# Side-chain changes in a minibinder against a Ruminococcus UPF0122 protein

The target was the UPF0122 protein SAMEA3545397_01534 from Ruminococcus, or possibly one domain of it. Its site was a largely helical surface of hydrophobic side chains interspersed with charged ones, against which a 63-residue minibinder laid two helices and a connecting loop.

Target sequence: MAKNLDFVILLDIYGNMLTDRQRDVMELYYWEDLSLGEIAESNNITRQAVRDSIKRGEMTLAEFEKKLGLAVKIVKCREYFNAISDCACNMKKSGADKTDEIISLAGMGKEIF

Starting binder: MSRRERLRRIATDFYTELREQMIEYLRDNAEELSPEERRALARAVRRFLEREREPALDDILSD

The two are predicted to dock like this:
């Protein structure tokens, strides 16, 4: 089955909500990039048990994100910090004063949560 | 106060406000979770916010 890279960030945020088995398998799959066969060998379980564990873990992560939306909110935070960083770099390169833009970005970002 | 120091304060206040709002958000929206589970989520989100803050502060403070 194909990897869904959105689960990389969901696992980082919600991984402690998974069972130990689900978390271990999901970390090997999404973070360590092991195949289902490699994970099955490593954990002494069948390839199908690995697949089932991944699917159940994905469902749990998706359910938490549907309720809480933390990953979406964190991505928005990242966008604001990146924009602030860009303004700071532009001030250094061009000499233009971007202070008002940074103040505006910080003000808008306070509404994320 | 210098422009660089003013900007550092703005970015730090922004980070602090985000962290406080996140804590309140979890308190209001994750009531069914245990205190331990809520703390684990708060730690994970805080880790992400710190990772995003660090490069922005570096860009403001570097010459």

Every structure and binding outcome here was computed, and none was measured. Each step altered the binder and was compared with the baseline, the best design up to that point.

## The surface around target I13 and L70

The first step, A44G, removed a helix 2 methyl group that rested on target I13. The variant scored below the baseline. Glycine only grazed target D12 and I13, and binder F48 also lost I13. Poorer packing and glycine's weak preference for helices could both have contributed.

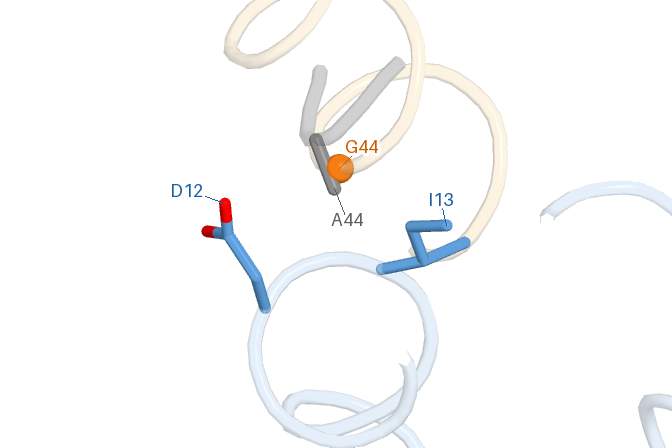
A44G beside target D12 and I13, with the old side chain in gray, the new one in orange and target residues in blue. Here and below, any dashes link polar atoms that lie close in one sampled model; the text goes by what most predictions agree on, which may be fewer bonds.

L26T replaced a helix 1 leucine that lay against target L70. This was predicted to weaken binding greatly. Threonine hardly reached L70, and despite gains elsewhere, binder V45 lost target L70 and I74 while binder L41 lost target M17. The longer, nonpolar leucine probably supported a whole cluster of contacts.

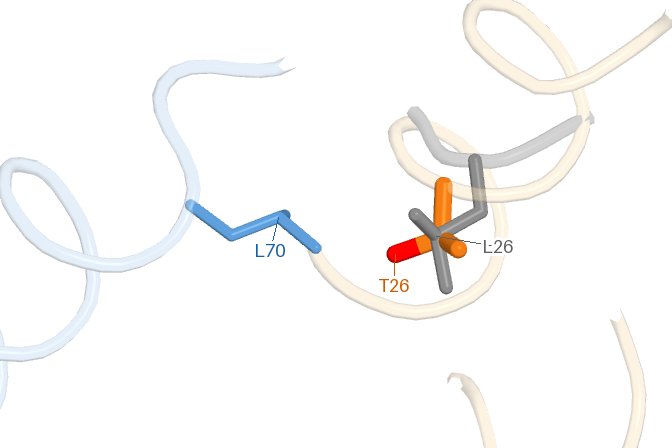
L26T with target L70.

## Contacts with target C77 and F113

A30H changed a loop alanine that brushed target L68, and L49F changed a helix 2 leucine that touched target C77. The pair scored far below the baseline. No reliable binding arrangement emerged, so crowding by either larger side chain was only a conjecture.

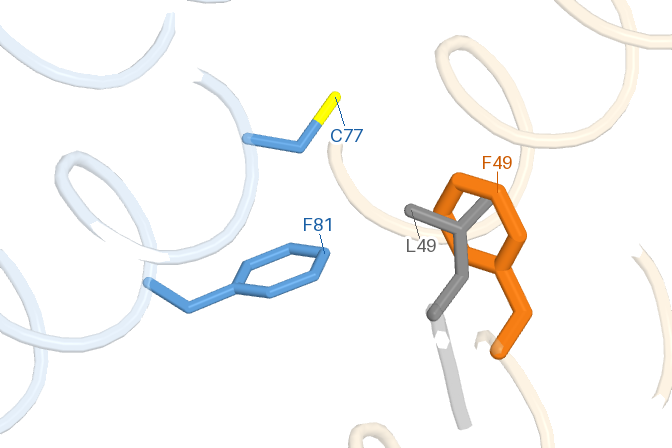
L49F with target C77 and F81.

M22G and Y25K came next, both in helix 1. The methionine had contacted target F113, while the tyrosine had lain against target L68, L70, K73 and F113 and hydrogen-bonded to the L68 backbone. The variant was a much poorer predicted binder, and its placement was uncertain. Stripping nonpolar surface from both positions may have left this patch uncovered.

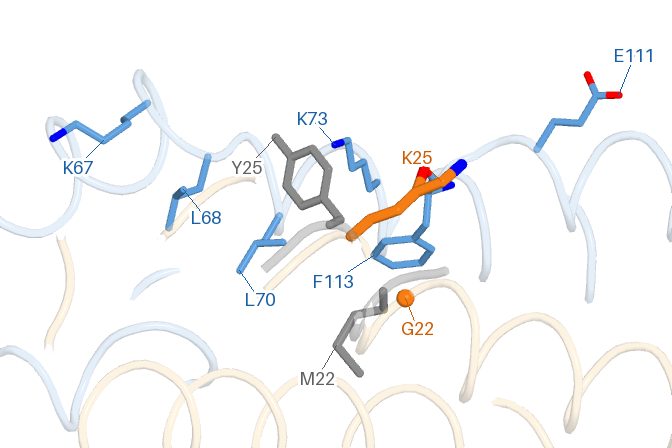
Y25K and M22G with target K67, L68, L70, K73, E111 and F113.

## The target helices bearing F81 and A106

R6K altered a helix 1 arginine that skimmed target T99, and A56K a helix 2 alanine in slight contact with target F81 and S85. Together they underperformed in silico. Binder K6 reached T99, and binder K56 met F81 and S85 and hydrogen-bonded to target N82. However, binder D59 lost its hold on target S85 and C89, perhaps because the long lysine displaced that end of the helix.

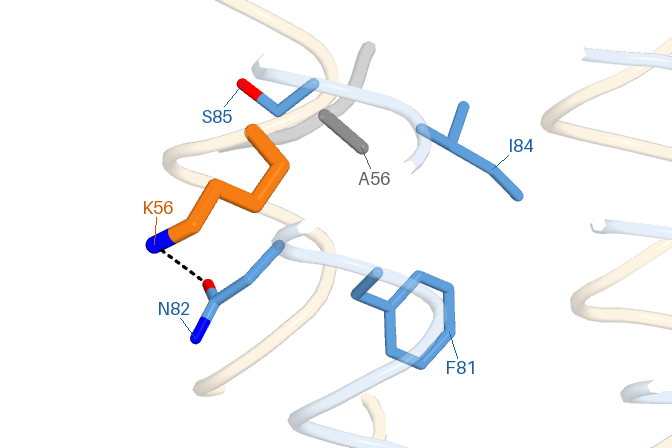
A56K with target F81, N82, I84 and S85.

F14V was combined with D59N. The helix 1 phenylalanine had nestled among target Y80, F81, I84, A106, G109 and K110; the aspartate had touched target S85 and C89, with hydrogen bonds to S85 and target K92. The pair was expected to hurt binding severely. Asparagine kept those hydrogen bonds but lost the packing, and valine reached only F81 and A106. An underfilled pocket seemed the likelier cause, although the changes were not separated.

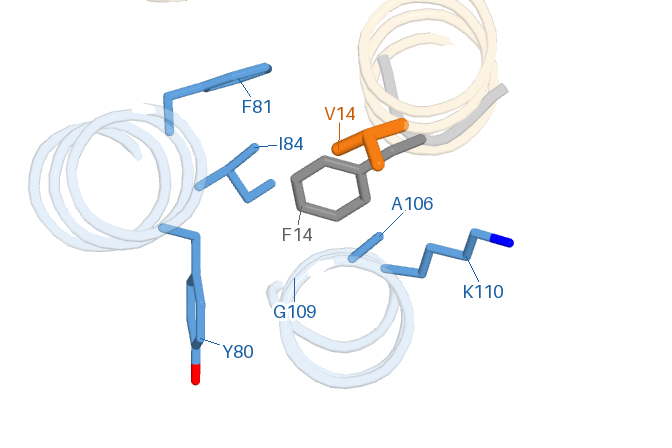
F14V with target Y80, F81, I84, A106, G109 and K110.

## Helix 1 and the connecting loop

L7Q replaced a leucine seated on target M91, T99 and I102, while Y25D replaced the tyrosine on the target L68–L70 patch. The design fell far below the baseline in silico, and no dependable complex was modelled. Both changes put polar groups against largely nonpolar surfaces, where shedding water would presumably be costly.

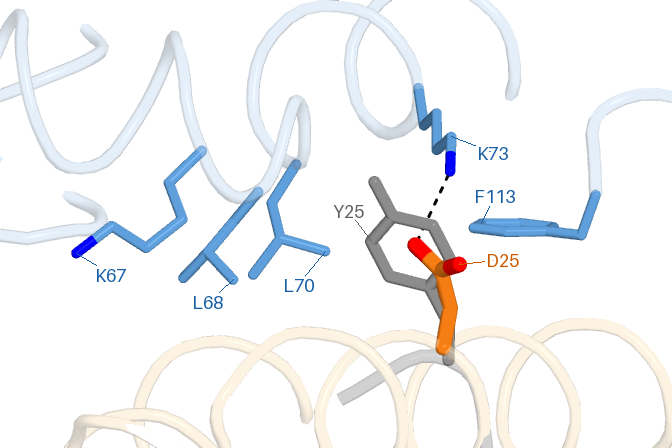
Y25D with target K67, L68, L70, K73 and F113.

R6S shortened the arginine near target T99, and L33M exchanged a loop leucine that touched target F64. Predicted binding weakened. Serine made no consistent contact, methionine retained F64, and binder E32 stopped packing against target K67. These small shifts did not clearly explain the result.

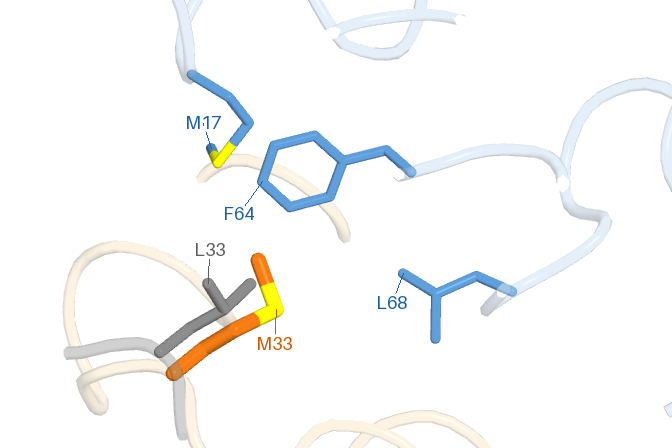
L33M with target M17, F64 and L68.

F14H changed the ring in the pocket beside target F81, and L49K changed the leucine on target C77. This variant heavily underperformed in silico and could not be placed with confidence. A polar ring and a charged chain were probably both ill-suited to these hydrophobic surroundings.

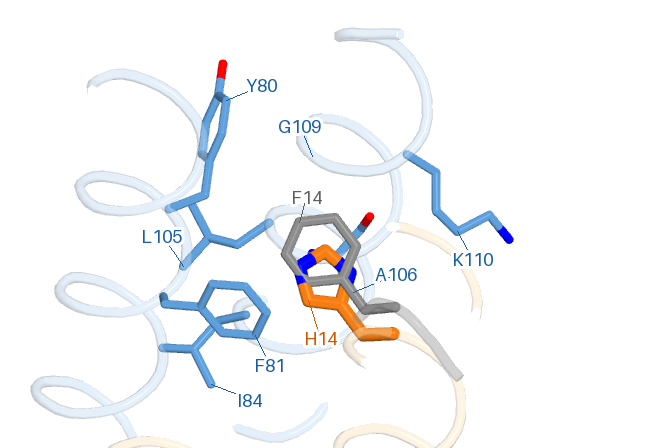
F14H with target Y80, F81, I84, L105, A106, G109 and K110.

## The rim at target K110, K67 and K92

Q21R replaced a helix 1 glutamine hydrogen-bonded to the backbone of target K110. Alongside it, E32D shortened a loop glutamate that packed against target K67 and formed a salt bridge with it. The pair was predicted to strengthen binding and became the baseline. Arginine kept the hydrogen bond, lay along K110 and added a salt bridge to target E111, while aspartate retained only the K67 bridge. The added charge pair was a plausible source of the gain, though neither change was tested alone.

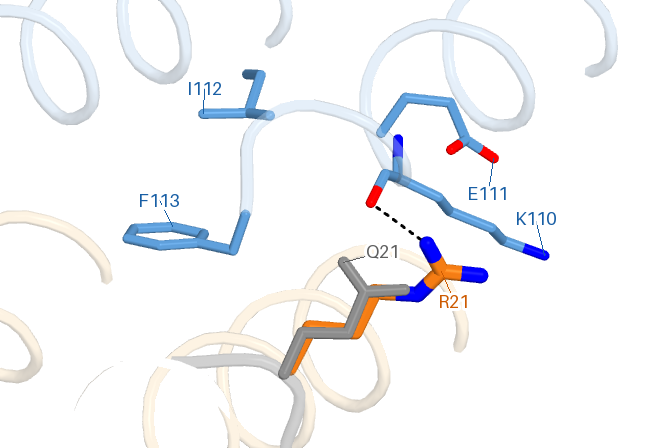
Q21R with target K110, E111, I112 and F113.

D63L, a single change, replaced the C-terminal aspartate that rested on target K92. It scored above the baseline and was carried forward. Leucine touched target M91 as well as K92, and this extra nonpolar contact apparently outweighed the loss of a backbone hydrogen bond between binder D59 and K92.

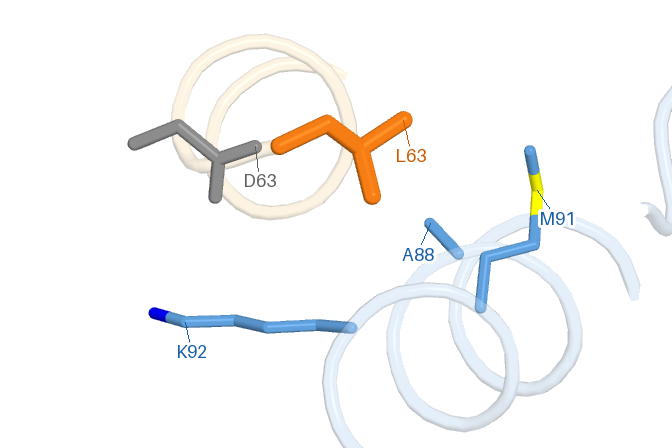
D63L with target A88, M91 and K92, with the old binder laid onto the new pose.

## Helix 2 near target R78 and D12

M22Y changed the methionine on target F113, and E52K reversed the charge of a glutamate that touched target R78 and F81 and formed a salt bridge with R78. The result was a far poorer predicted binder. Tyrosine kept F113, but lysine kept only packing against R78, and binder F14 lost target Y80 and I84. Repulsion from R78, or the tyrosine's bulk, may have shifted the binder.

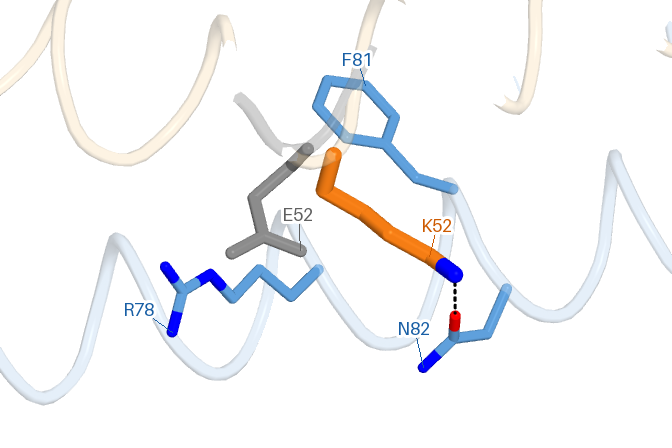
E52K with target R78, F81 and N82.

F48H replaced a phenylalanine lying on target I9, D12, I13 and I74, while E52S replaced the same R78-paired glutamate. This design outperformed the baseline in silico and took its place. Histidine kept I9 and I74, gave up I13 and hydrogen-bonded to D12, suggesting that a polar ring suited this partly charged spot. Serine still touched target R78 and F81, so the salt bridge was dispensable in this combination.

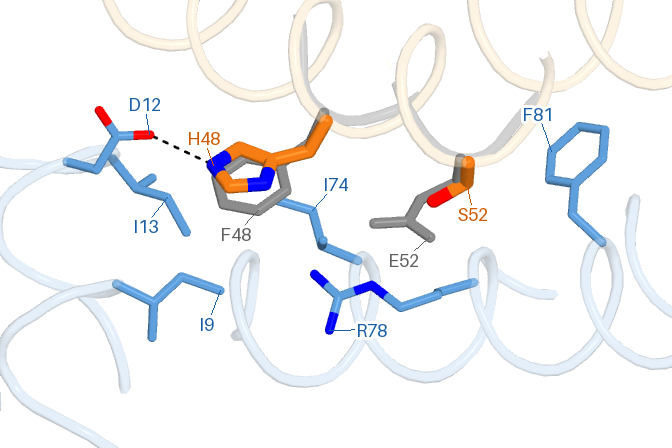
F48H and E52S with target I9, D12, I13, I74, R78 and F81.

## Around target F81 and Y14

Y15F altered a tyrosine that grazed target F81, and R53Y an arginine that lay against it. The variant scored about level with the baseline and was not retained. Both new rings met F81, so extra aromatic contact there seemed to offer little.

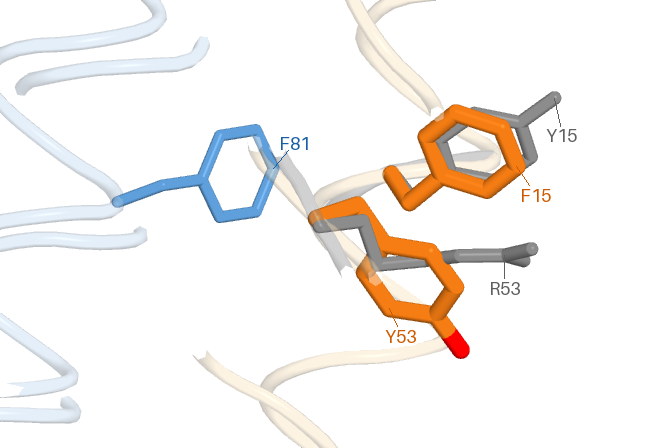
R53Y and Y15F with target F81.

E17A trimmed a glutamate touching target K110, and A56V enlarged the alanine, which by then rested on target F81 and S85. Predicted binding was essentially unchanged, and the baseline stood. Alanine still reached K110, while valine kept F81 and traded S85 for target I84, probably an even exchange.

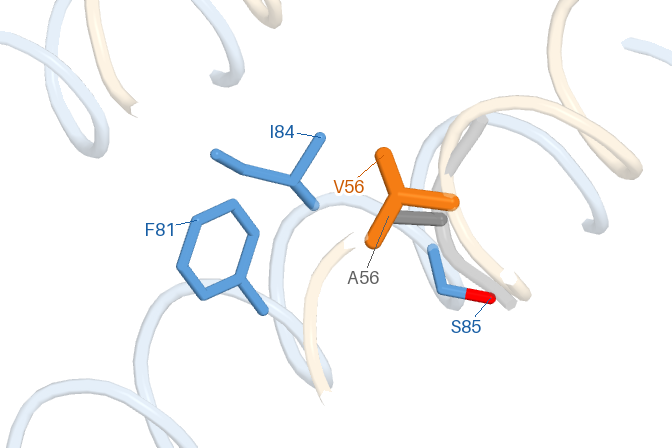
A56V with target F81, I84 and S85.

L41I rearranged the branching of a leucine that contacted target I13, Y14, M17 and L70. It was expected neither to help nor to hurt, and was not adopted. Isoleucine kept only Y14 and M17, and binder L26 lost L70; the contacts did not explain why this was tolerated.

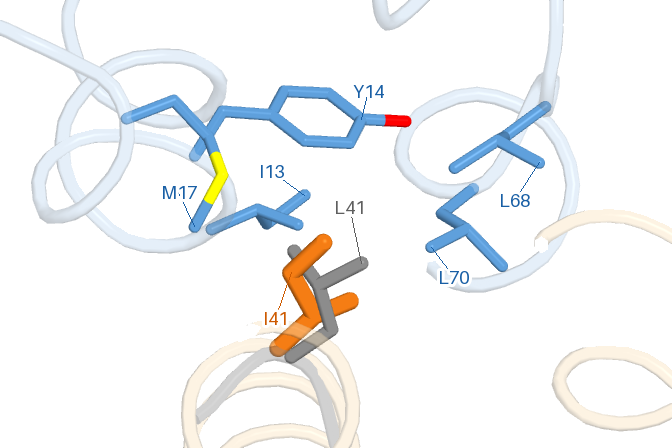
L41I with target I13, Y14, M17, L68 and L70.

## What the predictions favored

The best design carried Q21R, E32D, F48H, E52S and D63L. It was a far better predicted binder than the start, with a confidently modelled interface.

Final binder: MSRRERLRRIATDFYTELRERMIEYLRDNAEDLSPEERRALARAVRRHLERSREPALDDILSL

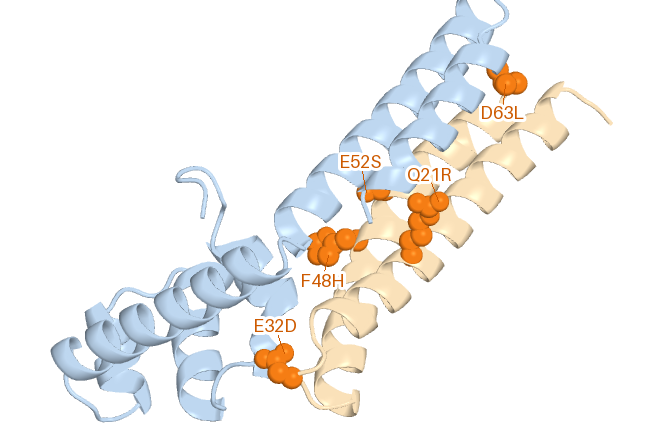
The whole final complex, with the target in pale blue, the binder in pale orange and side chains that differ from the start as orange spheres.

The predictions favored a hydrophobic core on the binder: F14 in the pocket beside target F81, Y25 and L26 over target L70, and A44 against target I13. Binder L7, M22 and L49 extended this core, although the evidence for them, as for F14 and Y25, came only from paired changes.

Around that core, the models favored a leucine at binder position 63 reaching target M91. As pairs, they favored R21 facing target E111 with D32 facing target K67, and H48 bonding to target D12 with a small, neutral S52. Binder positions 15, 17, 41 and 53 tolerated the substitutions tried, as did position 56 with valine.

The predictions argued against shrinking the core side chains or making them polar, and against glycine at the helical contacts. With less certainty, they also disfavored lysine at binder position 56 or at position 52, beside target R78.